# A minibinder against a DUF2179 domain

The target was a DUF2179 domain-containing protein from Oscillospiraceae, and the sequence used may be just one domain of it. Its binding site lay mostly on β-strands, with adjoining loops.

Target sequence: MYGMGAGKLVVIITNKSQEAAEEIGKISGRGSTAIQAMGTYTKQKKNVLLCACSSSQAYLIRNVVHRIDPGAFVMLTETSEVYGEGYIHTKV

Starting binder, a 65-residue miniprotein: NDYEIPVNAPGFSEEAKARLAELVKRLLQEIDKGFSDENRRRRNRLIRQLLRVVVKAEREVAAAQ

Folding the sequences together gives this model.
């Protein structure tokens, strides 16, 4: 049970969701929730991982996911901490 | 864009799965608009709601085992 101390949700959109889920499990000691979404007109699949974790685990998870899939989209619950990749790239 | 979101979450209640599907759909729709300050607050609120649903569902599964 690893909801204890979970104050963050990491939302990950990646085409390498199985590899990401395996590495997330090593960091958090439990799995993530995997959701496959399909755009009804675009027919594009989006693989979404949801991982509840601590703040320190969230940064580890972001780093390992970007190593596996540099194009992955990673969002974190924001209070005053670093945003996911999408926020950072829109500032530049 | 409209999304079909089958949730594969063994042990989660049907209520939890429906709530996750709804929230993920809303989040993906906000992401499709791009990343602006205008939708940042809405994205953050959706992610916090998702966190609450996931944590509650995981606790319920753990308690049932």
């Amino acid at each position: 049970m690893y909801g204890m101390g979970a104050g963050k949700l990491v939302v990950i959109i990646t085409n390498k969701s199985q590899e990401a889920a395996e590495e997330i499990g090593k960091i958090s000691g439990r799995g993530s929730t995997a959701i496959q979404a399909m755009g009804t007109y675009t027919k594009q699949k989006k693989n979404v991982l949801l991982c509840a974790c601590s703040s320190s685990q969230a940064y580890l998870i972001r780093n390992v996911v970007h190593r596996i899939d540099p194009g992955a989209f990673v969002m974190l619950t924001e209070t005053s901490e670093v945003y996911g990749e999408g926020y950072i790239h829109t500032k530049v | 864009n409209d999304y079909e979101i089958p949730v594969n979450a063994p042990g989660f209640s049907e209520e939890a799965k429906a709530r996750l599907a709804e929230l993920v759909k809303r989040l993906l729709q906000e992401i499709d608009k791009g990343f602006s300050d205008e939708n940042r607050r809405r994205r953050n609120r959706l992610i916090r709601q998702l966190l609450r649903v996931v944590v509650k569902a995981e606790r319920e599964v753990a308690a049932a085992q």

In the starting model, the binder's N-terminal strand ran alongside target residues Ala37 to Thr40. Its two helices covered a largely hydrophobic surface that included the target's Leu9, Val11, Ile35 and Met75, and binder Glu58 formed a salt bridge with target Arg30.

All structures and binding effects here are model predictions, and experiments might show otherwise. Each design was made from, and compared with, the best one so far, called the parent sequence.

## The binder's helices and loops

The first design, Asp32→Trp, was flagged as probably binding far more loosely than the parent sequence. Asp32, in the binder's first helix, had only grazed target Lys46, and with tryptophan there the complex could not be modelled with confidence. A large ring in place of a small acid may have been hard to accommodate, but there was no reliable structure to check.

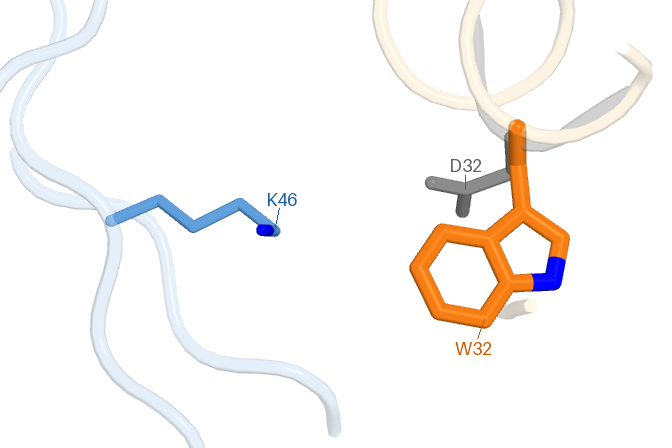
Asp32→Trp near target Lys46, with the old side chain in gray, the new one in orange and target residues in blue. Dashes in these pictures mark polar contacts in a single prediction; the discussion ignores those that don't recur across predictions.

In the mutant Asn8→Val/Phe35→Leu, predicted binding was diminished. Both positions lay in binder loops. Valine brushed target Ala34 as asparagine had, and leucine rested against target Phe73 as phenylalanine had. These unchanged contacts did not explain the decline, and the substitutions were not kept.

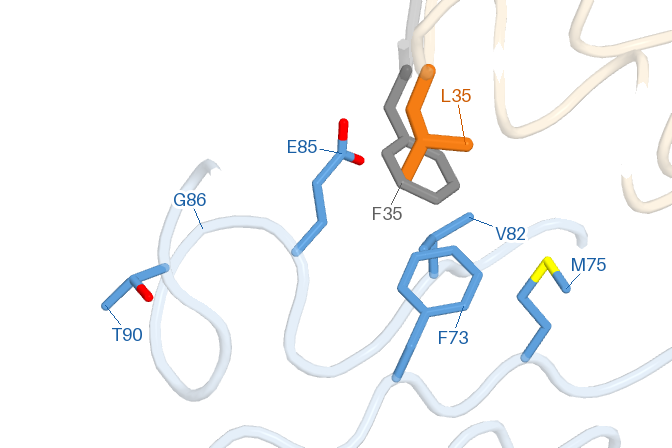
Phe35→Leu with target residues including Phe73 and Met75.

Asp37→Val probably left the binder holding the target about as tightly as before. Neither side chain at this position in the second helix made a lasting contact with the target, which likely explains why removing the charge mattered so little. The parent sequence was retained.

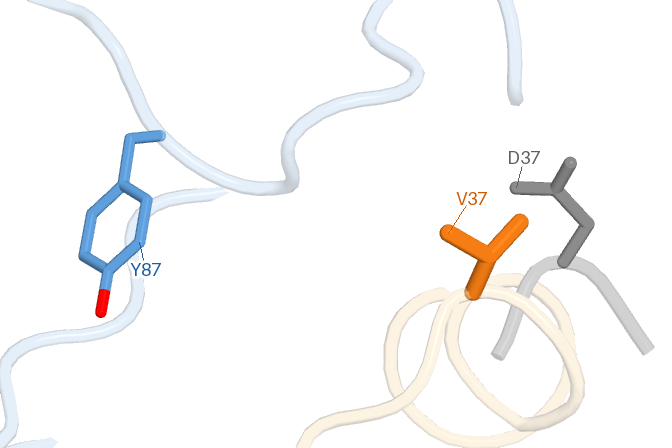
Asp37→Val with target Tyr87.

Next came Phe12→Pro/Val54→Thr, whose predicted binding was far weaker than that of the parent sequence. The binder's loop residue Phe12 had lightly touched target Thr33, and its helical Val54 had skimmed target Leu50 and Ala52. The variant gave no trustworthy binding geometry. Proline restricts the backbone and threonine brings a hydroxyl to a nonpolar spot, so either could have been responsible. Both were discarded.

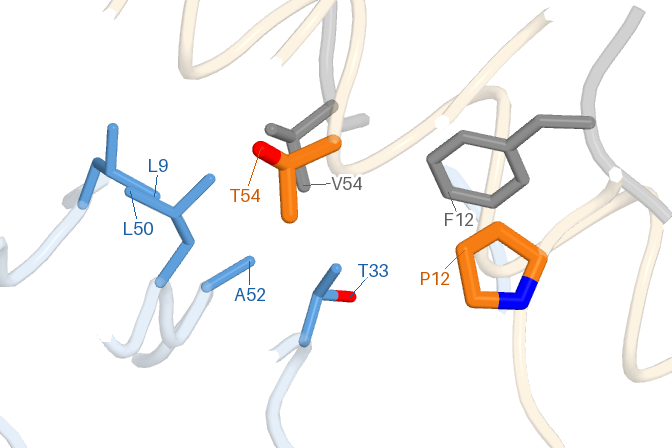
Phe12→Pro/Val54→Thr with target Leu9, Thr33, Leu50 and Ala52.

## The N-terminal strand and the helical face

Versus the parent sequence, Ile5→Val/Ile47→Met was predicted to bind far better. In the binder's second helix, Ile47 had sat against target Leu9, Val11, Met75 and Thr77; methionine kept these neighbours and also reached Leu76. Its flexible, unbranched chain may have followed this surface more closely.

In the binder's strand, Val5 only grazed target Ile35 and Ala37, whereas isoleucine had packed against Ala37. Binder Val24 also lost contact with target Ile35. Neither substitution was tested alone, so the gain belonged to the pair, which became the new parent sequence.

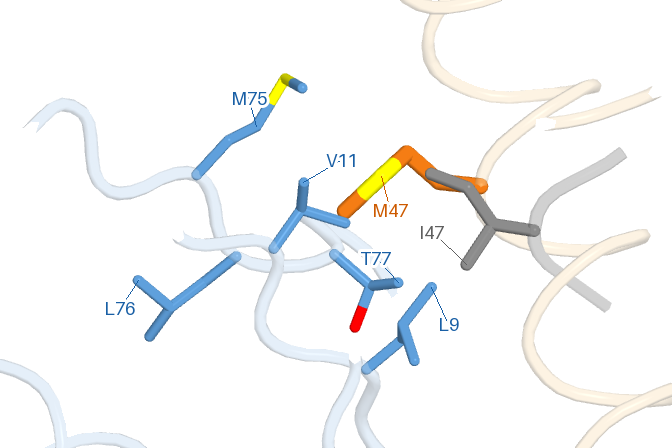
Ile47→Met with target Leu9, Val11, Met75, Leu76 and Thr77.

Arg48→Asn/Val54→Ile/Glu58→Asp, all in the second helix, was rated as probably indistinguishable from the parent sequence. Asn48 came into faint contact with target Thr77, the larger Ile54 settled against target Leu50, and the shorter Asp58 kept the salt bridge to target Arg30. Binder Asn44 also gained a hydrogen bond to the backbone of target Glu78. The extra contacts brought no net benefit, and the design was set aside.

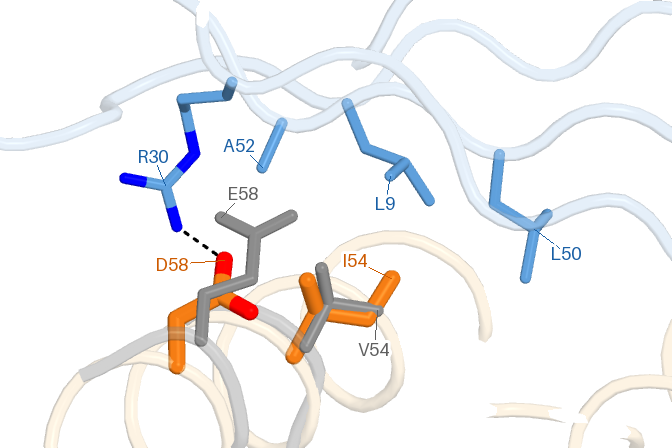
Val54→Ile/Glu58→Asp with target Leu9, Arg30, Leu50 and Ala52.

For the mutant Asn1→Thr/Tyr3→His, computed binding was greatly diminished. Binder Tyr3 had lain across target Met38, Gly39 and Lys46, but histidine only brushed Met38, and Thr1 lost asparagine's light contacts with target Gly39 to Thr42. The binder shifted, bringing its Val24 against target Val48 and breaking the backbone hydrogen bonds from its Asp2 and Glu4 to target Thr40 and Met38. Tyrosine's broad ring may have helped hold the paired strands together. Neither substitution was kept.

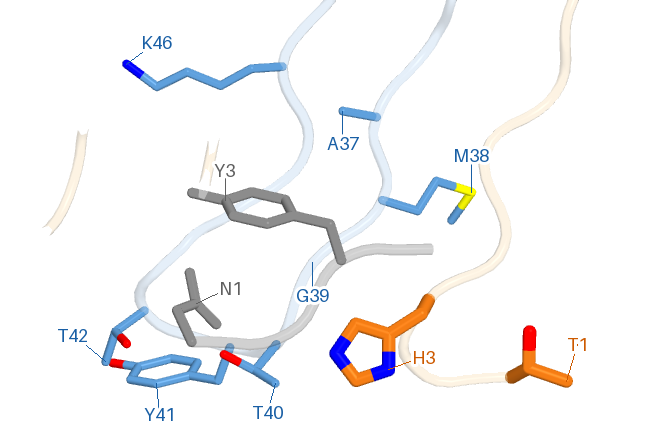
Asn1→Thr/Tyr3→His with target Ala37 to Thr42 and Lys46.

Glu4→Met/Leu27→Val probably left binding about as tight as before. Binder Met4 lost the packing against target Thr40 but kept the hydrogen bond to Met38, which used backbone atoms and so needed no particular side chain. In the first helix, the smaller Val27 left target Val11 and just reached Met75, while binder Leu50 came to rest on the target's own Leu50. These small losses and gains may have cancelled, and the parent sequence stood.

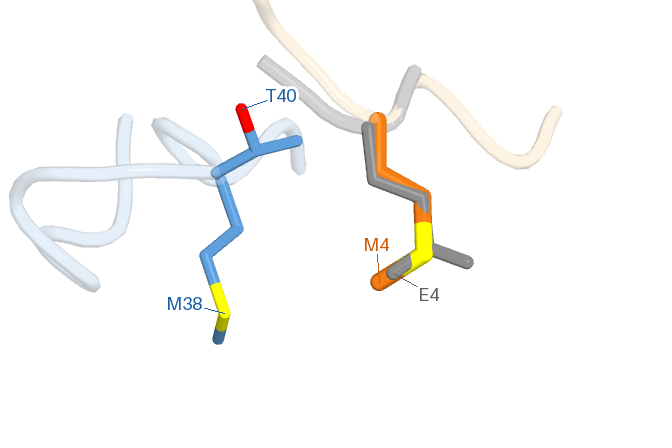
Glu4→Met with target Met38 and Thr40.

## Helix side chains over the target's strands

The Met47→Tyr variant was assessed next, and its predicted binding was far weaker than the parent sequence's. Tyrosine made hydrogen bonds to the backbone of target Leu9 and Leu76 and retained most of methionine's packing. However, it lost target Val11, and binder Ile31 came away from target Met75. The rigid ring probably fitted this hydrophobic patch less well, at a cost the new bonds could not repay. Methionine stayed.

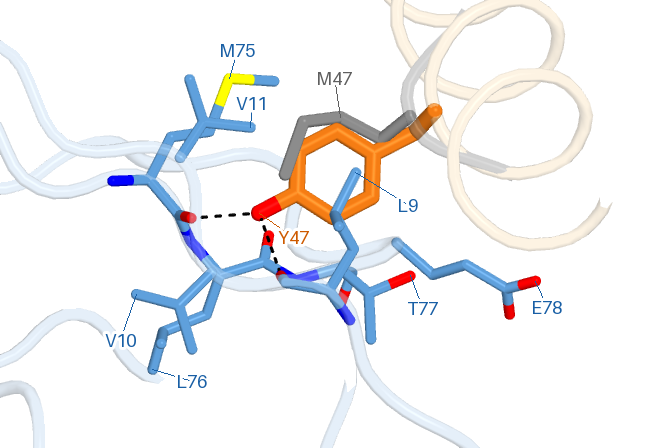
Met47→Tyr with target Leu9 to Val11 and Met75 to Glu78.

Compared with the parent sequence, Asp32→Glu was predicted to bind worse. The binder kept its charge but lost its faint contact with target Lys46. Since tryptophan had also fared poorly, a short side chain may have suited this position, although so slight a contact hardly explained either result. Aspartate was retained.

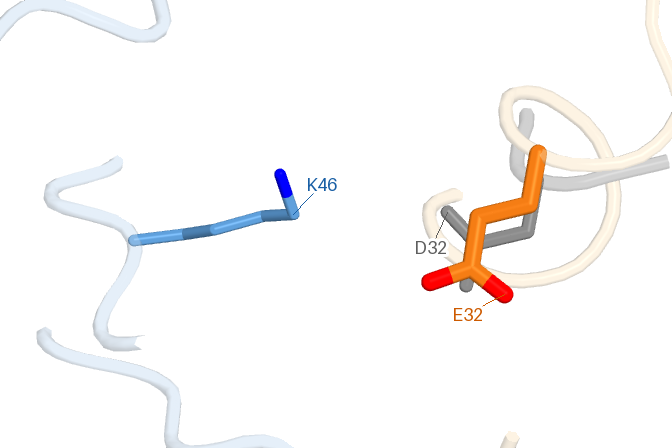
Asp32→Glu with target Lys46.

Asn1→Leu/Val5→Ile/Leu51→Phe was flagged as a probably looser binder than the parent sequence. Binder Leu1 made no lasting contact, and Ile5 restored the packing against target Ala37. In the second helix, Phe51 kept leucine's contacts with target Gly7, Lys8, Leu9 and Ala52 and extended to Ala6, Thr77 and Val92. Binder Met47, however, lost target Leu9. The large ring may have crowded its neighbour, though undoing the earlier substitution at position 5 could also have mattered. The design was dropped.

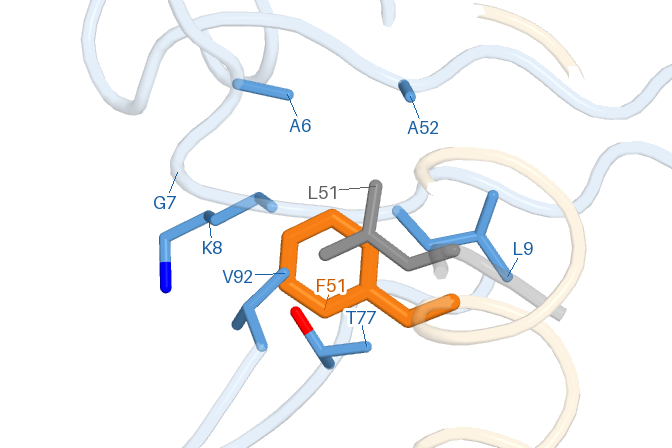
Leu51→Phe with target Ala6 to Leu9, Ala52, Thr77 and Val92.

## The strand edge and the second helix

In the mutant Pro6→Thr, predicted binding was enhanced. Binder Pro6 had only skimmed target Ile35 and Gln36, whereas Thr6 formed a backbone hydrogen bond with Gln36. Proline lacks a backbone NH and often interrupts strand pairing, while threonine has one and favors strands. That probably allowed the pairing to extend, for binder Asn8 now packed against target Ala34 and bonded to it backbone to backbone. Binder Val24 regained target Ile35, though binder Met47 lost target Thr77. This design became the parent sequence.

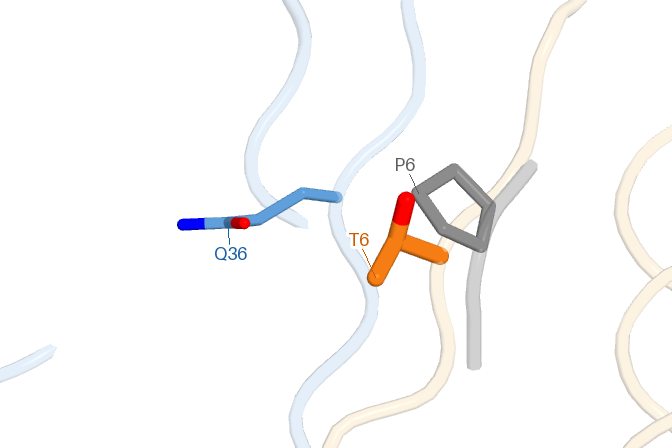
Pro6→Thr with target Gln36.

Asp2→Ser/Phe35→Lys/Arg52→Lys probably left the binder gripping the target about as tightly. Binder Ser2 preserved aspartate's backbone hydrogen bonds with target Thr40, and position 52 stayed out of contact. Binder Lys35 gave up phenylalanine's packing against target Phe73 and Met75. Meanwhile, binder Arg40 gained a salt bridge to target Glu78, and binder Ala62 met target Tyr2. Either the aromatic contact was dispensable or these gains offset its loss. The parent sequence was unchanged.

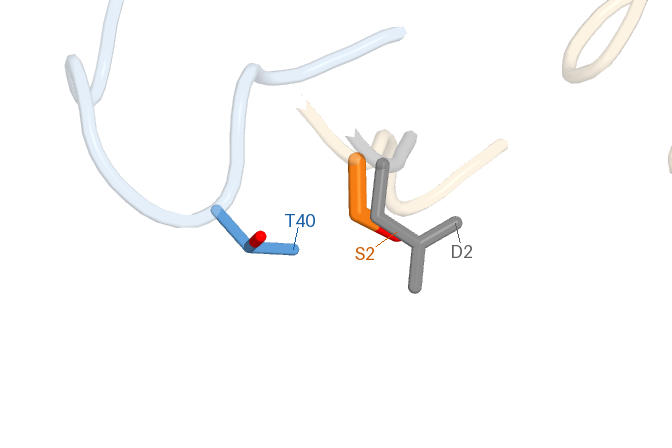
Asp2→Ser with target Thr40.

The next variant was Asp2→Val/Tyr3→Ser/Met47→Phe, and its modelled binding was far weaker than the parent sequence's. Binder Val2 lost the hydrogen bonds to target Thr40. Binder Ser3 bonded to Thr40 instead but abandoned tyrosine's packing on target Met38, Gly39 and Lys46. Binder Phe47 kept methionine's partners and added target Thr77, while binder Asn44 met target Glu78. Both the loss of Tyr3 and a ring at position 47 echoed earlier poor designs, so the blame could not be assigned. None of the substitutions was kept.

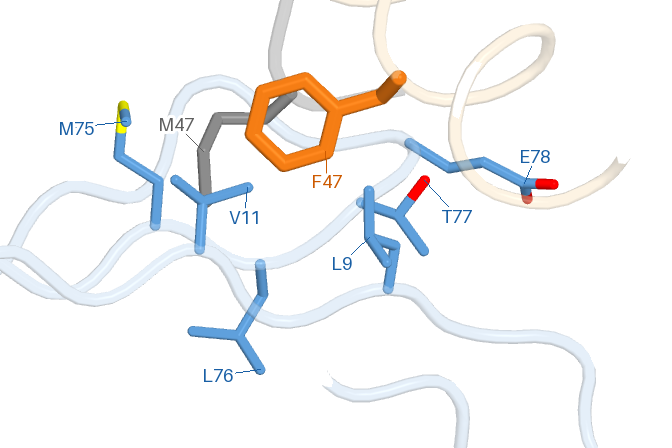
Met47→Phe with target Leu9, Val11 and Met75 to Glu78.

Against the parent sequence, Asp2→Glu/Tyr3→Arg/Arg48→Thr was predicted to bind far worse. Binder Arg3 lost tyrosine's packing and placed a positive charge near target Lys46, which was likely repulsive. Binder Glu2 kept a hydrogen bond to target Thr40 but lost the backbone-to-backbone pairing, and position 48 touched nothing steadily before or after. The damage therefore seemed to lie at the N-terminus, and the design was discarded.

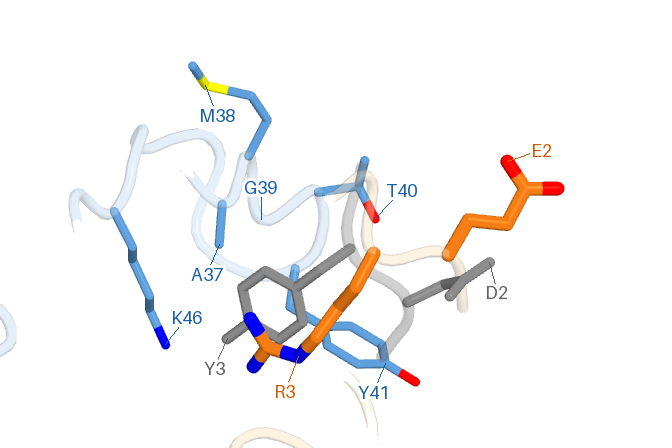
Asp2→Glu/Tyr3→Arg with target Ala37 to Tyr41 and Lys46.

Asn1→Ser/Asn8→Leu/Leu51→His was rated as probably binding more tightly than the parent sequence. Binder Ser1 made no steady contact. Binder Leu8 kept the backbone bond and packing with target Ala34 and also reached Gln36. Binder His51 lost target Ala52 but stayed against Gly7, Lys8 and Leu9 and formed a hydrogen bond to the backbone of Ala6. A compact polar ring may have suited that loop's exposed backbone.

Elsewhere, binder Asp2 gained packing on target Thr40 and binder Met47 regained target Thr77, while binder Tyr3 lost target Met38. No single substitution could be credited, and all were carried forward.

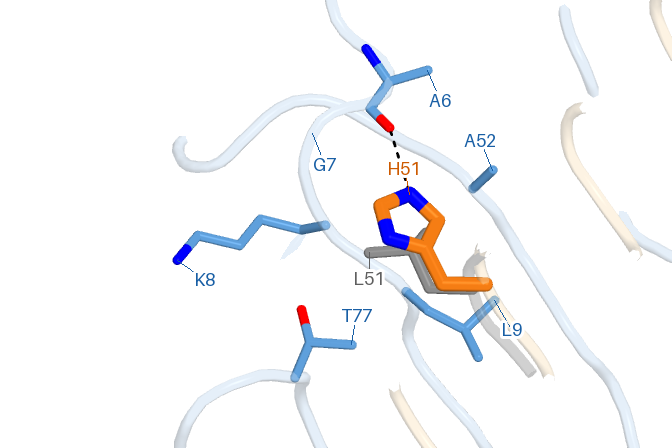
Leu51→His with target Ala6 to Leu9, Ala52 and Thr77.

## The whole interface

The best design overall carried Asn1→Ser/Ile5→Val/Pro6→Thr/Asn8→Leu/Ile47→Met/Leu51→His. It was predicted to bind far better than the starting binder, and its interface was modelled with confidence.

Final sequence: SDYEVTVLAPGFSEEAKARLAELVKRLLQEIDKGFSDENRRRRNRLMRQLHRVVVKAEREVAAAQ

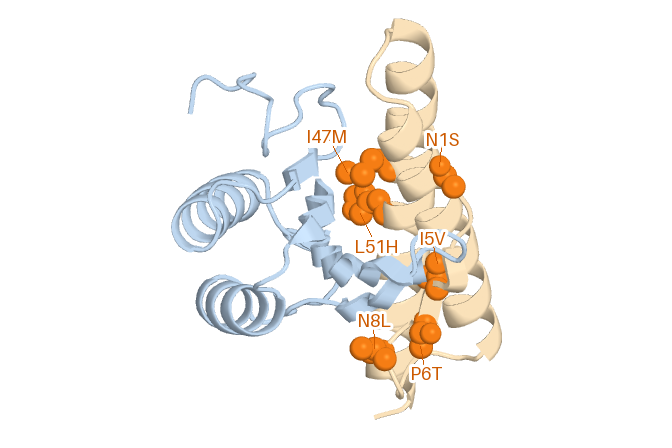
The final complex, with the target in pale blue, the binder in pale orange and side chains that differ from the start as orange spheres.

The predictions favored a binder that paired along the target's strand edge, with binder positions 2, 4, 6 and 8 bonding to the backbone of target Thr40, Met38, Gln36 and Ala34. Position 6 did better with threonine than proline, the only gain traced to a single substitution. Aspartate or serine preserved the bonds at position 2. Tyr3, lying over target Gly39 and Lys46, appeared worth keeping: every design that replaced it fared far worse, although each carried other substitutions too.

Over the hydrophobic surface, the predictions favored flexible, nonpolar Met47 against target Leu9, Val11 and Met75 to Thr77. Around it, aliphatic binder residues Val7, Val24, Leu27, Ile31 and Val54 covered target Ile35, Val11, Met75 and Leu50. At the margins, the best design had Leu8 against target Ala34 and Gln36, His51 bonding to the target's Ala6 backbone, and an acid at position 58 facing target Arg30.

The predictions argued against tyrosine at binder position 47 and against replacing Asp32 with larger residues. Less certainly, they disfavored phenylalanine at 47 or 51 and a positive charge near target Lys46. Added contacts often brought no predicted gain, so the safer choices were side chains that fitted without disturbing the strand pairing or their neighbours' packing.